# Side-chain requirements of an antibody interface with a Vibrio DUF3024 protein

A surface that mixes charges with exposed hydrocarbon sets a binder two tasks: it must cover the nonpolar groups closely, and it must give a partner to any polar group that it shields from water. The site studied here, on a DUF3024 domain-containing protein from Vibrio, is such a surface. A helix and the neighbouring strands present lysines and glutamates among tyrosines and aliphatic side chains. The binder is an antibody Fv. All structures and effects on binding are computed estimates, and none has been tested by experiment.

Target sequence: MSVSQMAIGRLYKSIELLCGQRNANVSVELGKCLYEPLEDGIELYQAHFLLDSQHSEYTSPVAKISYDSQSQLWQFYVPKSGDDELTWVPYQALPTTNNLENILDLLESDPSGCFWS

Starting design: VH: DVQLQESGPSLVKPSQTLSLTCSVTGDSVGIGRRSWIRKFPGNRLEYMGYVSFPGETNYNPSLKSRISITRDTSKNQYYLDLNSVTTEDTATYYCANFPGDYWGQGTLVTVSA VL: DIVLTQSPATLSVTPGNSVSLSCRASQSVNQILHWYQQKSHESPRLLIKYTDMSESGIPSRFSGSGSGTDFTLSINSVETEDFGMYFCQQAGYNSQTFGGGTKLEIK

Here is the predicted structure of the unmutated complex.
């Protein structure tokens, strides 16, 4: 198993755990953590729905994490505000890291309050 | 709690289109990946495809252009259409979530003249 | 396409004994391998996700292991409620396939 395959497997398991913990502790009105697997990473979303059937549900992008096997660095992206089309831009406070836990800690702590709003 | 239930005809004639509905309660079909899986006689499972919450579809290549999976968030349902069926399409059909934590009860569809 | 080969096809066991079920992939599945149980007249039930993560509510006697192409579902001290079919599934980025299943039956 290649270094890249091991890194992606660890990412998937970590994100499944992160979403599971959030979903166990967060009411449906605050959103549900979801992720979409990618070949080289994941895209993280938050889904909202109201319990009454008269309101639309919606999903919003939260983050994208990918692994660059050449540099052996994790790439951390957030959605660009103000665009109709989803565009991923580097997270300014930590655009790359060699330690996935740094990204996971930021997602869990949400120091700016912008990931899980 | 989340519940999924399949509904549709139990008997379909060869060359017709098989159409099934998955009704969902306790969750929204606009949220999460929504799958169809079937079990053939002899206990062989086949993943048929999904529609995802971003709106993309992914289909088993063996079903090629015969399959369509769609959803209707206003009814909280999603659908399977399988065109041009043959007796080889006789199976129990299931709807399921990602990663497979919730499944419907299954519906047996027989394709016979 | 990725082929999953499950062995044995049928496994007869006396309750209280431990068993291991094998799932072998035709190529590496990048840890994205799930295990399901299906009892008679029931829908499949997710037991283990991502090779070794137990789904909520699954008894601790079920565990998963493996890497690359070789994966194992272990059941310590089989109980009478455990008899039925067991399937592995790989759920890669562009491909999702099931193994042929192992039938666990009373000896």
């Amino acid at each position: 198993m290649s270094v890249s395959q091991m890194a992606i497997g660890r990412l998937y398991k970590s994100i499944e755990l992160l979403c599971g913990q959030r979903n166990a502790n967060v009411s449906v009105e605050l959103g549900k953590c979801l992720y979409e697997p990618l070949e080289d990473g994941i895209e993280l979303y938050q889904a909202h729905f109201l319990l009454d059937s008269q309101h639309s549900e919606y999903t919003s992008p939260v983050a994208k994490i990918s692994y660059d096997s050449q540099s052996q660095l994790w790439q951390f992206y957030v959605p660009k505000s103000g665009d109709d089309e989803l565009t991923w831009v580097p997270y300014q406070a930590l655009p790359t890291t060699n330690n996935l836990e740094n990204i996971l800690d930021l997602l869990e702590s949400d120091p700016s309050g912008c990931f899980w709003s | 709690d989340v519940q999924l239930q399949e509904s549709g005809p139990s008997l379909v004639k060869p060359s017709q289109t098989l159409s099934l509905t998955c009704s969902v309660t306790g969750d929204s079909v606009g949220i999460g990946r929504r799958s169809w899986i079937r079990k053939f006689p002899g206990n062989r499972l086949e993943y048929m495809g999904y529609v995802s919450f971003p709106g993309e579809t992914n289909y088993n290549p063996s079903l090629k252009s015969r399959i369509s999976i769609t959803r209707d968030t206003s009814k909280n349902q999603y659908y399977l259409d399988l065109n041009s069926v043959t007796t080889e399409d006789t199976a129990t059909y299931y709807c399921a979530n990602f990663p497979g934590d919730y499944w419907g009860q299954g519906t047996l569809v027989t394709v016979s003249a | 396409d990725i082929v999953l080969t499950q062995s044995p096809a049928t496994l007869s066991v006396t309750p209280g004994n431990s068993v291991s079920l094998s799932c072998r992939a035709s190529q590496s599945v990048n840890q994205i391998l799930h295990w399901y149980q299906q009892k008679s007249h029931e829908s499949p039930r997710l037991l283990i996700k991502y090779t070794d993560m137990s789904e909520s509510g699954i008894p601790s006697r079920f565990s998963g292991s493996g890497s690359g192409t070789d994966f194992t579902l272990s059941i310590n001290s089989v109980e009478t409620e455990d008899f039925g079919m067991y399937f592995c599934q790989q759920a890669g980025y562009n491909s999702q396939t099931f193994g042929g299943g192992t039938k666990l039956e009373i000896k």

Residues are numbered sequentially along each chain, not by an antibody numbering scheme. In the starting model, the light chain faces the helix bearing target Y12, K13 and E16, while the heavy chain lies along the strand from target K32 to P37. Each mutant is made from the running best, initially the starting design, and compared with it.

1. Heavy-chain P54R, in CDR-H2, leaves the modelled interface essentially unchanged. The proline only grazes target E36, whereas the arginine lies against target Y45 and hydrogen-bonds to it. Heavy-chain F53 also gains contact with target Y35, but light-chain Q31 loses its hydrogen bond to target K13. These gains and losses may roughly cancel, and the mutation is not carried forward.

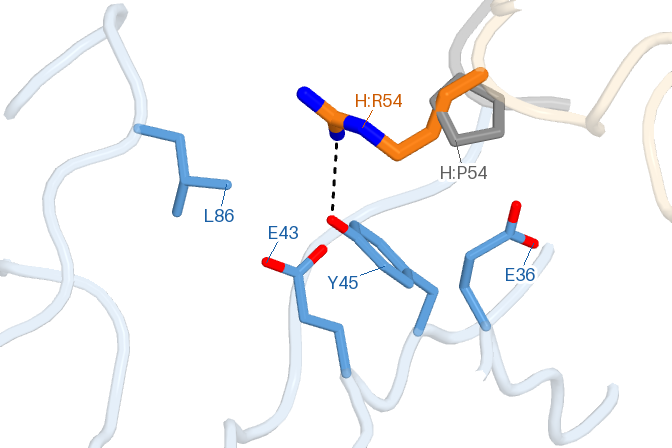
Heavy-chain P54R near target E36, E43, Y45 and L86, with the old side chain in gray, the new one in orange and target residues in blue. Throughout, dashed lines are the polar contacts of just the one model drawn; the text goes by what most predictions agree on, which may be fewer bonds.

2. With light-chain Q31R, in CDR-L1, the modelled interface deteriorates sharply. The glutamine hydrogen-bonds to target K13, and the mutant cannot be placed on the target with confidence. Loss of that bond seems an insufficient explanation, since the previous mutant lost it at no net cost. More plausibly, a long, positively charged side chain is unwelcome beside the lysine. The starting design is retained.

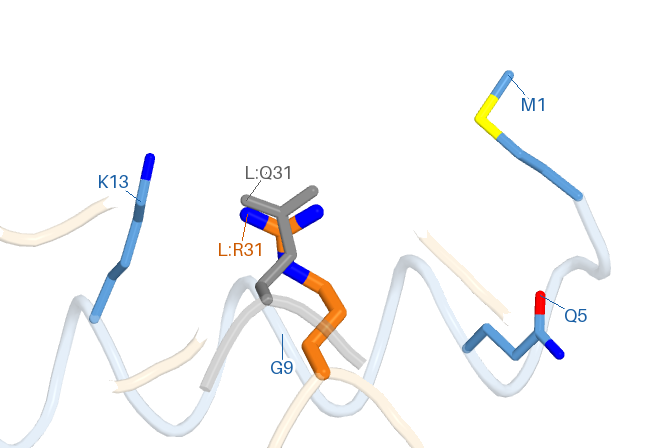
Light-chain Q31R with target M1, Q5, G9 and K13.

3. Heavy-chain R33E reverses a charge in CDR-H1, and the modelled interface deteriorates severely. The arginine makes only marginal contact with target P37, so its direct contacts do not explain why the mutant lacks a reliable binding mode. Target E36 is nearby, however, and exchanging a cation for a carboxylate could turn attraction into repulsion. The arginine stays.

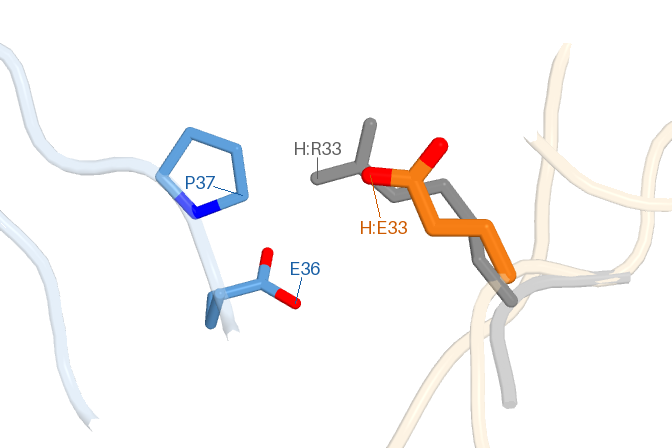
Heavy-chain R33E, laid onto the earlier design's pose, with target E36 and P37.

4. A large deterioration of the modelled interface follows light-chain D52E, in CDR-L2. The aspartate forms a salt bridge with target K13. Glutamate keeps the charge and adds just one methylene group, yet the position of the mutant on the target becomes uncertain. The pairing may therefore depend on how far the carboxylate sits from the backbone, and the mutation is discarded.

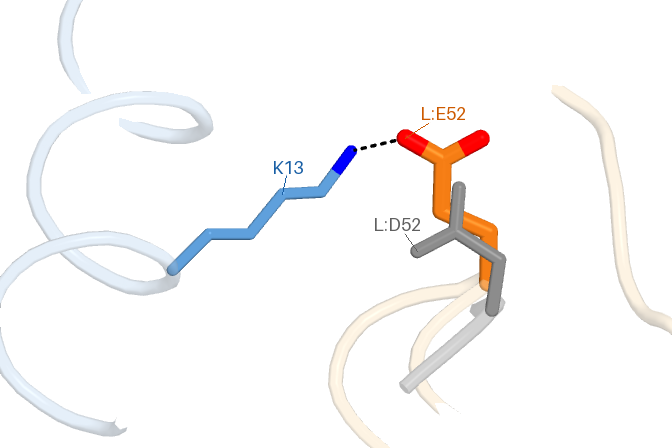
Light-chain D52E with target K13.

5. Light-chain Y50H, also in CDR-L2, makes the modelled interface deteriorate markedly. The tyrosine rests against target Y12, K13 and E16 on the helix and hydrogen-bonds to target Y35 on the strand, linking the two parts of the site. No dependable complex emerges with histidine. Although aromatic and able to hydrogen-bond, it is smaller and more polar, and probably cannot cover the same surface or reach as far. The running best is unchanged.

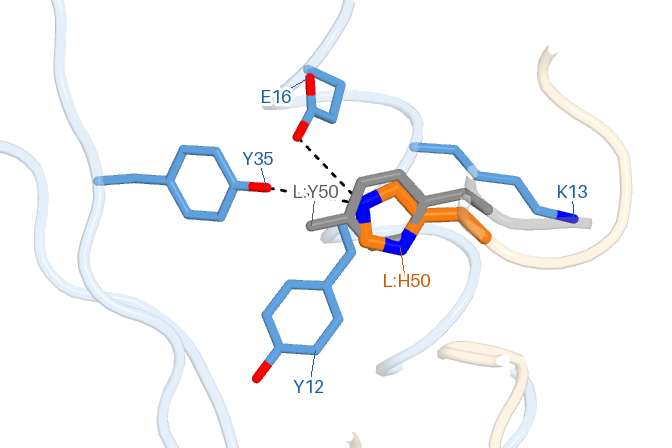
Light-chain Y50H with target Y12, K13, E16 and Y35.

6. The modelled interface deteriorates greatly with light-chain N30Y, in CDR-L1. The asparagine lightly brushes target Q5 and G9, and the tyrosine mutant has no well-defined placement. Such slight contacts say little about the cause. One possibility is that the loop passes too close to the helix to admit a bulky ring. Asparagine is kept.

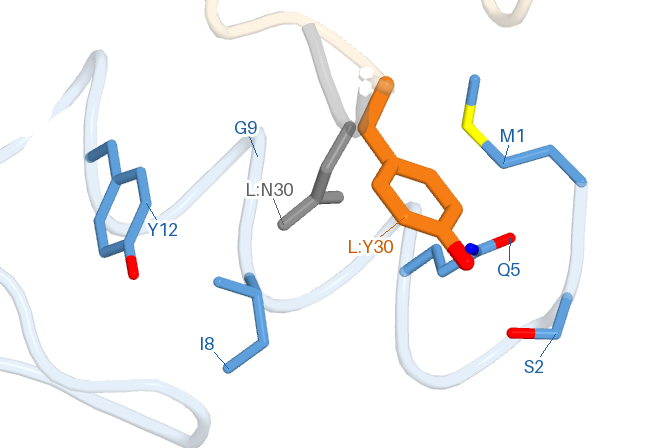
Light-chain N30Y, laid onto the earlier design's pose, with target M1, S2, Q5, I8, G9 and Y12.

7. For light-chain Y50R, the outcome is a steep deterioration of the modelled interface. Arginine is long and could in principle pair with target E16, but the model finds no convincing arrangement for this mutant. A flexible, charged chain is presumably a poor substitute for the flat ring that lies against target Y12, and it would bring positive charge close to target K13. It is not adopted.

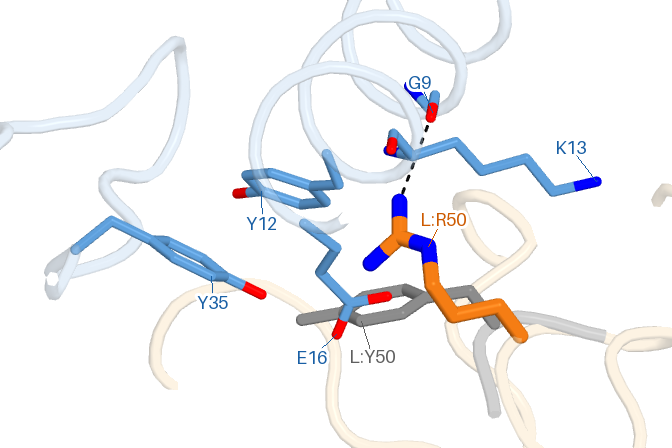
Light-chain Y50R with target G9, Y12, K13, E16 and Y35.

8. Light-chain Y50D places a negative charge at the same position, and the modelled interface deteriorates heavily. Aspartate might attract target K13, but it would also approach target E16, and it offers little surface for packing. The complex is again unresolved, and tyrosine is retained. Histidine, arginine and aspartate differ widely in charge, so their shared result more likely reflects loss of the tyrosine's broad ring and well-placed hydroxyl.

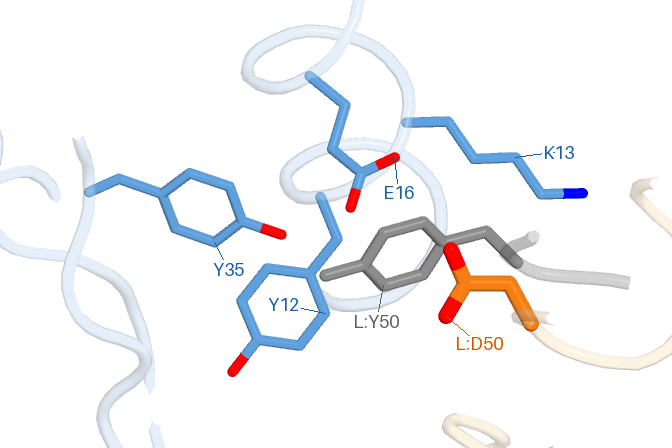
Light-chain Y50D with target Y12, K13, E16 and Y35.

9. When CDR-H3 carries heavy-chain F98L, the modelled interface deteriorates substantially. The phenylalanine sits against target Y35 and P37, whose rings are both good partners for an aromatic face. Leucine is also hydrophobic, but it is smaller and branched, and it yields no trustworthy model of the complex. Shape thus appears to matter here as well as hydrophobicity, and phenylalanine remains.

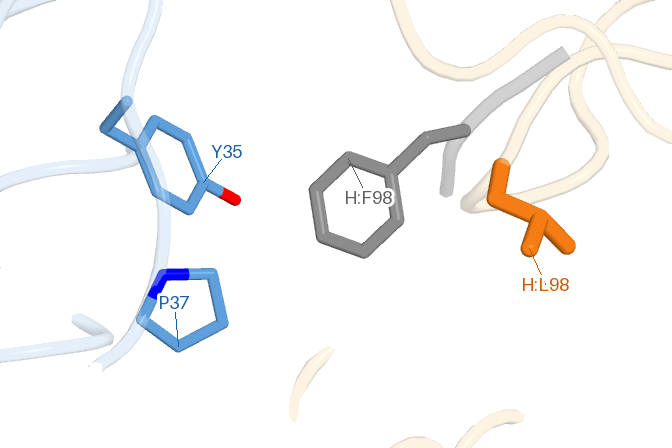
Heavy-chain F98L with target Y35 and P37.

10. Light-chain M53F, in CDR-L2, causes the modelled interface to deteriorate sharply. The methionine lies along target K13 and E16, whose side chains have nonpolar stems beneath their charged tips. With phenylalanine, the binder's orientation is left in doubt. A slender, flexible chain can probably follow this surface where a rigid ring cannot. The mutant is set aside.

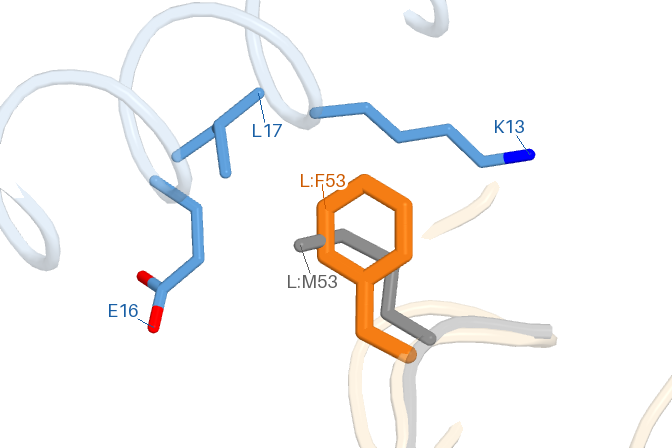
Light-chain M53F, laid onto the earlier design's pose, with target K13, E16 and L17.

11. Under light-chain D52Y, the modelled interface deteriorates by a wide margin. Tyrosine cannot reproduce the aspartate's salt bridge to target K13, and no credible docking is obtained. Since glutamate fares badly despite keeping the charge, the simplest inference is that both replacements are too long for the position. The starting design remains the running best.

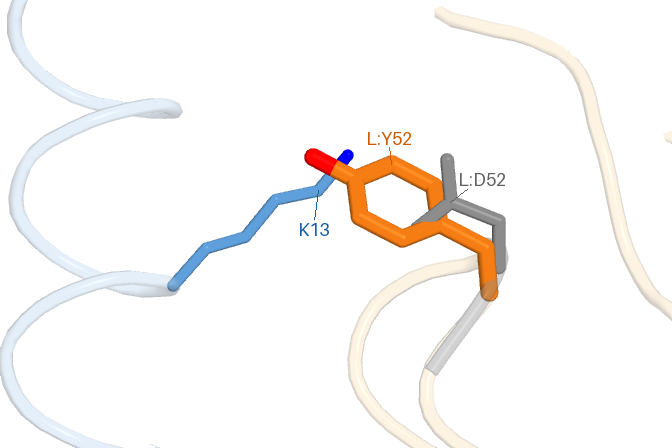
Light-chain D52Y, laid onto the earlier design's pose, with target K13.

12. Light-chain V29I, in CDR-L1, improves the modelled interface. The valine has no consistent contact with the target, and the isoleucine only skims target M1 and Q5. The more notable changes occur elsewhere. Light-chain S28 gains a backbone hydrogen bond to target Q5, heavy-chain F98 meets target Y12, and heavy-chain F53 meets target L86. Meanwhile, light-chain Q31 loses its bond to target K13, and light-chain Y93 loses its packing against target L38 and E39. The benefit is probably indirect, with the added methyl group adjusting the loop and the seating of the Fv. This mutant becomes the running best.

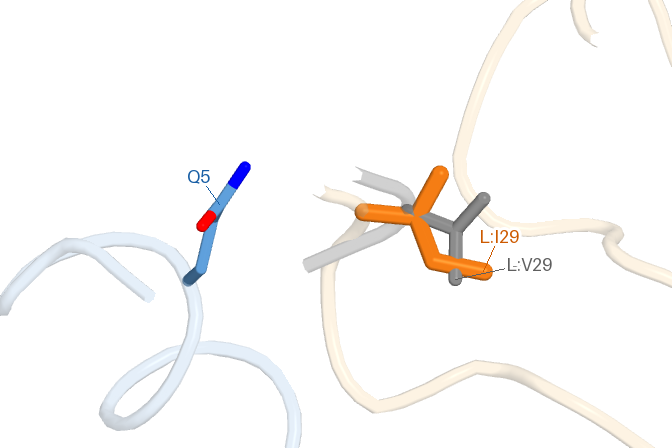
Light-chain V29I with target Q5, the old binder being laid onto the new pose.

13. On this background, the modelled interface improves with heavy-chain F53I, in CDR-H2. Isoleucine preserves the phenylalanine's backbone hydrogen bond to target E36 and its packing against target E36 and Y45, but no longer reaches target L86. Nearby, heavy-chain R33 forms a salt bridge with target E36 and a hydrogen bond to the backbone of target P37, while heavy-chain I31 trades target Y45 for target A47. Backbone hydrogen bonds from heavy-chain G26 to target K32 and from heavy-chain G32 to target E36 disappear. The smaller side chain may let the loops settle so that the arginine engages the strand, which fits the earlier cost of reversing that residue's charge. The mutation is carried forward.

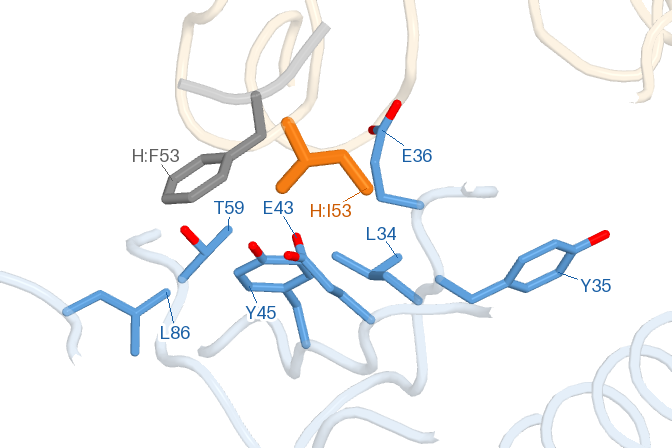
Heavy-chain F53I with target L34, Y35, E36, E43, Y45, T59 and L86.

14. Heavy-chain S52H, at the adjacent position, makes the modelled interface deteriorate drastically. The serine fits against target E36, and the histidine mutant cannot be positioned reliably. An imidazole could in principle bond to glutamate, but its bulk may crowd a residue already approached by heavy-chain R33 and I53. Serine is retained.

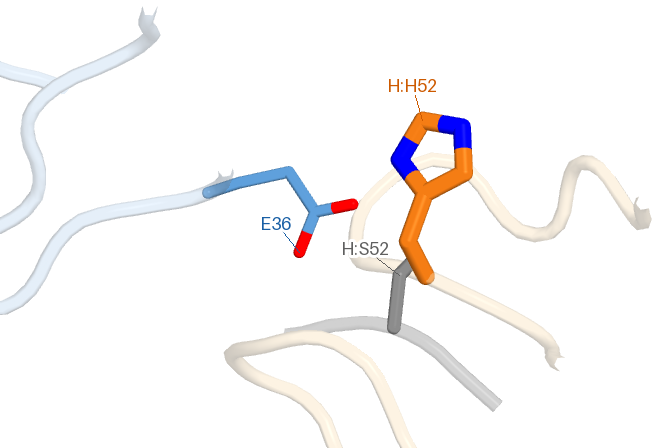
Heavy-chain S52H with target E36.

15. With heavy-chain I31F, in CDR-H1, the modelled interface improves. The isoleucine touches target L34 and A47. Phenylalanine keeps these contacts and extends to target F49, E57, Y58 and T59, while heavy-chain I53 also comes against target T59. The ring appears to fill a partly hydrophobic patch on the strands that the shorter side chain leaves largely uncovered. The mutation joins the running best.

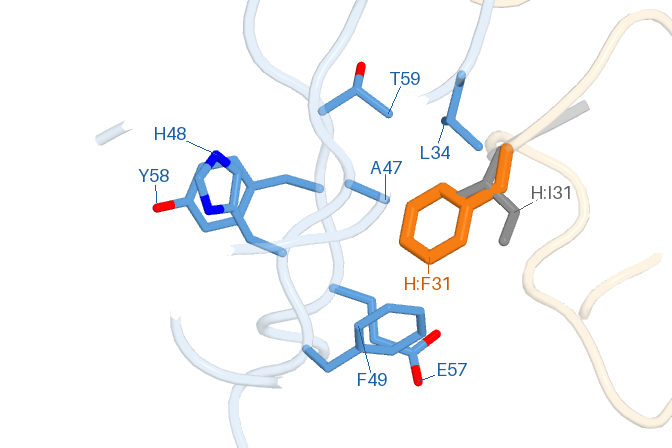
Heavy-chain I31F with target L34, A47, H48, F49, E57, Y58 and T59.

The best design overall combines light-chain V29I with heavy-chain F53I and I31F. Its modelled interface is predicted with confidence and improves greatly on that of the starting design.

Final design: VH: DVQLQESGPSLVKPSQTLSLTCSVTGDSVGFGRRSWIRKFPGNRLEYMGYVSIPGETNYNPSLKSRISITRDTSKNQYYLDLNSVTTEDTATYYCANFPGDYWGQGTLVTVSA VL: DIVLTQSPATLSVTPGNSVSLSCRASQSINQILHWYQQKSHESPRLLIKYTDMSESGIPSRFSGSGSGTDFTLSINSVETEDFGMYFCQQAGYNSQTFGGGTKLEIK

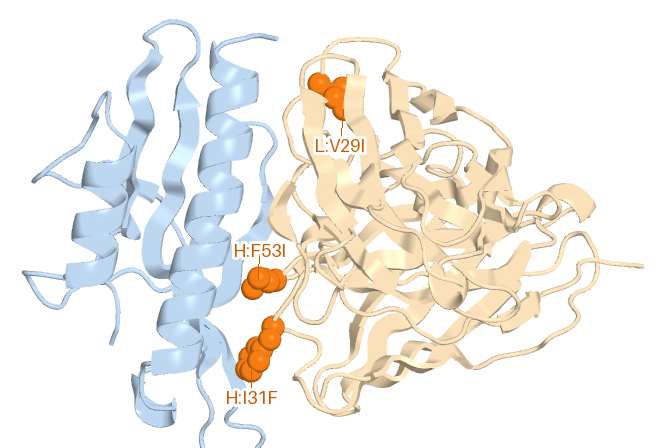
The final complex, with the target in pale blue, the binder in pale orange and the side chains that differ from the start as orange spheres.

Along the target's helix, the predictions favor tyrosine at light-chain 50, covering target Y12, K13 and E16 and bonding to target Y35. They also favor a short carboxylate at light-chain 52 for target K13, flexible methionine at light-chain 53, and isoleucine at light-chain 29, which probably supports its loop. Salt bridges from light-chain K49 to target E16 and from heavy-chain D27 to target K32 appear in both the starting and final models, although neither binder residue is varied.

Along the strands, the predictions favor phenylalanine at heavy-chain 98 against target Y35 and P37, and at heavy-chain 31 over the patch around target L34, A47 and F49. Target E36 is best served by arginine at heavy-chain 33, a small serine at heavy-chain 52 and isoleucine at heavy-chain 53.

The predictions disfavor placing like charges beside target K13 or E36, replacing the rings at light-chain 50 and heavy-chain 98, and adding bulk at heavy-chain 52 or light-chain 30, 52 and 53. A new aromatic ring is expected to help where there is uncovered nonpolar surface and room to reach it.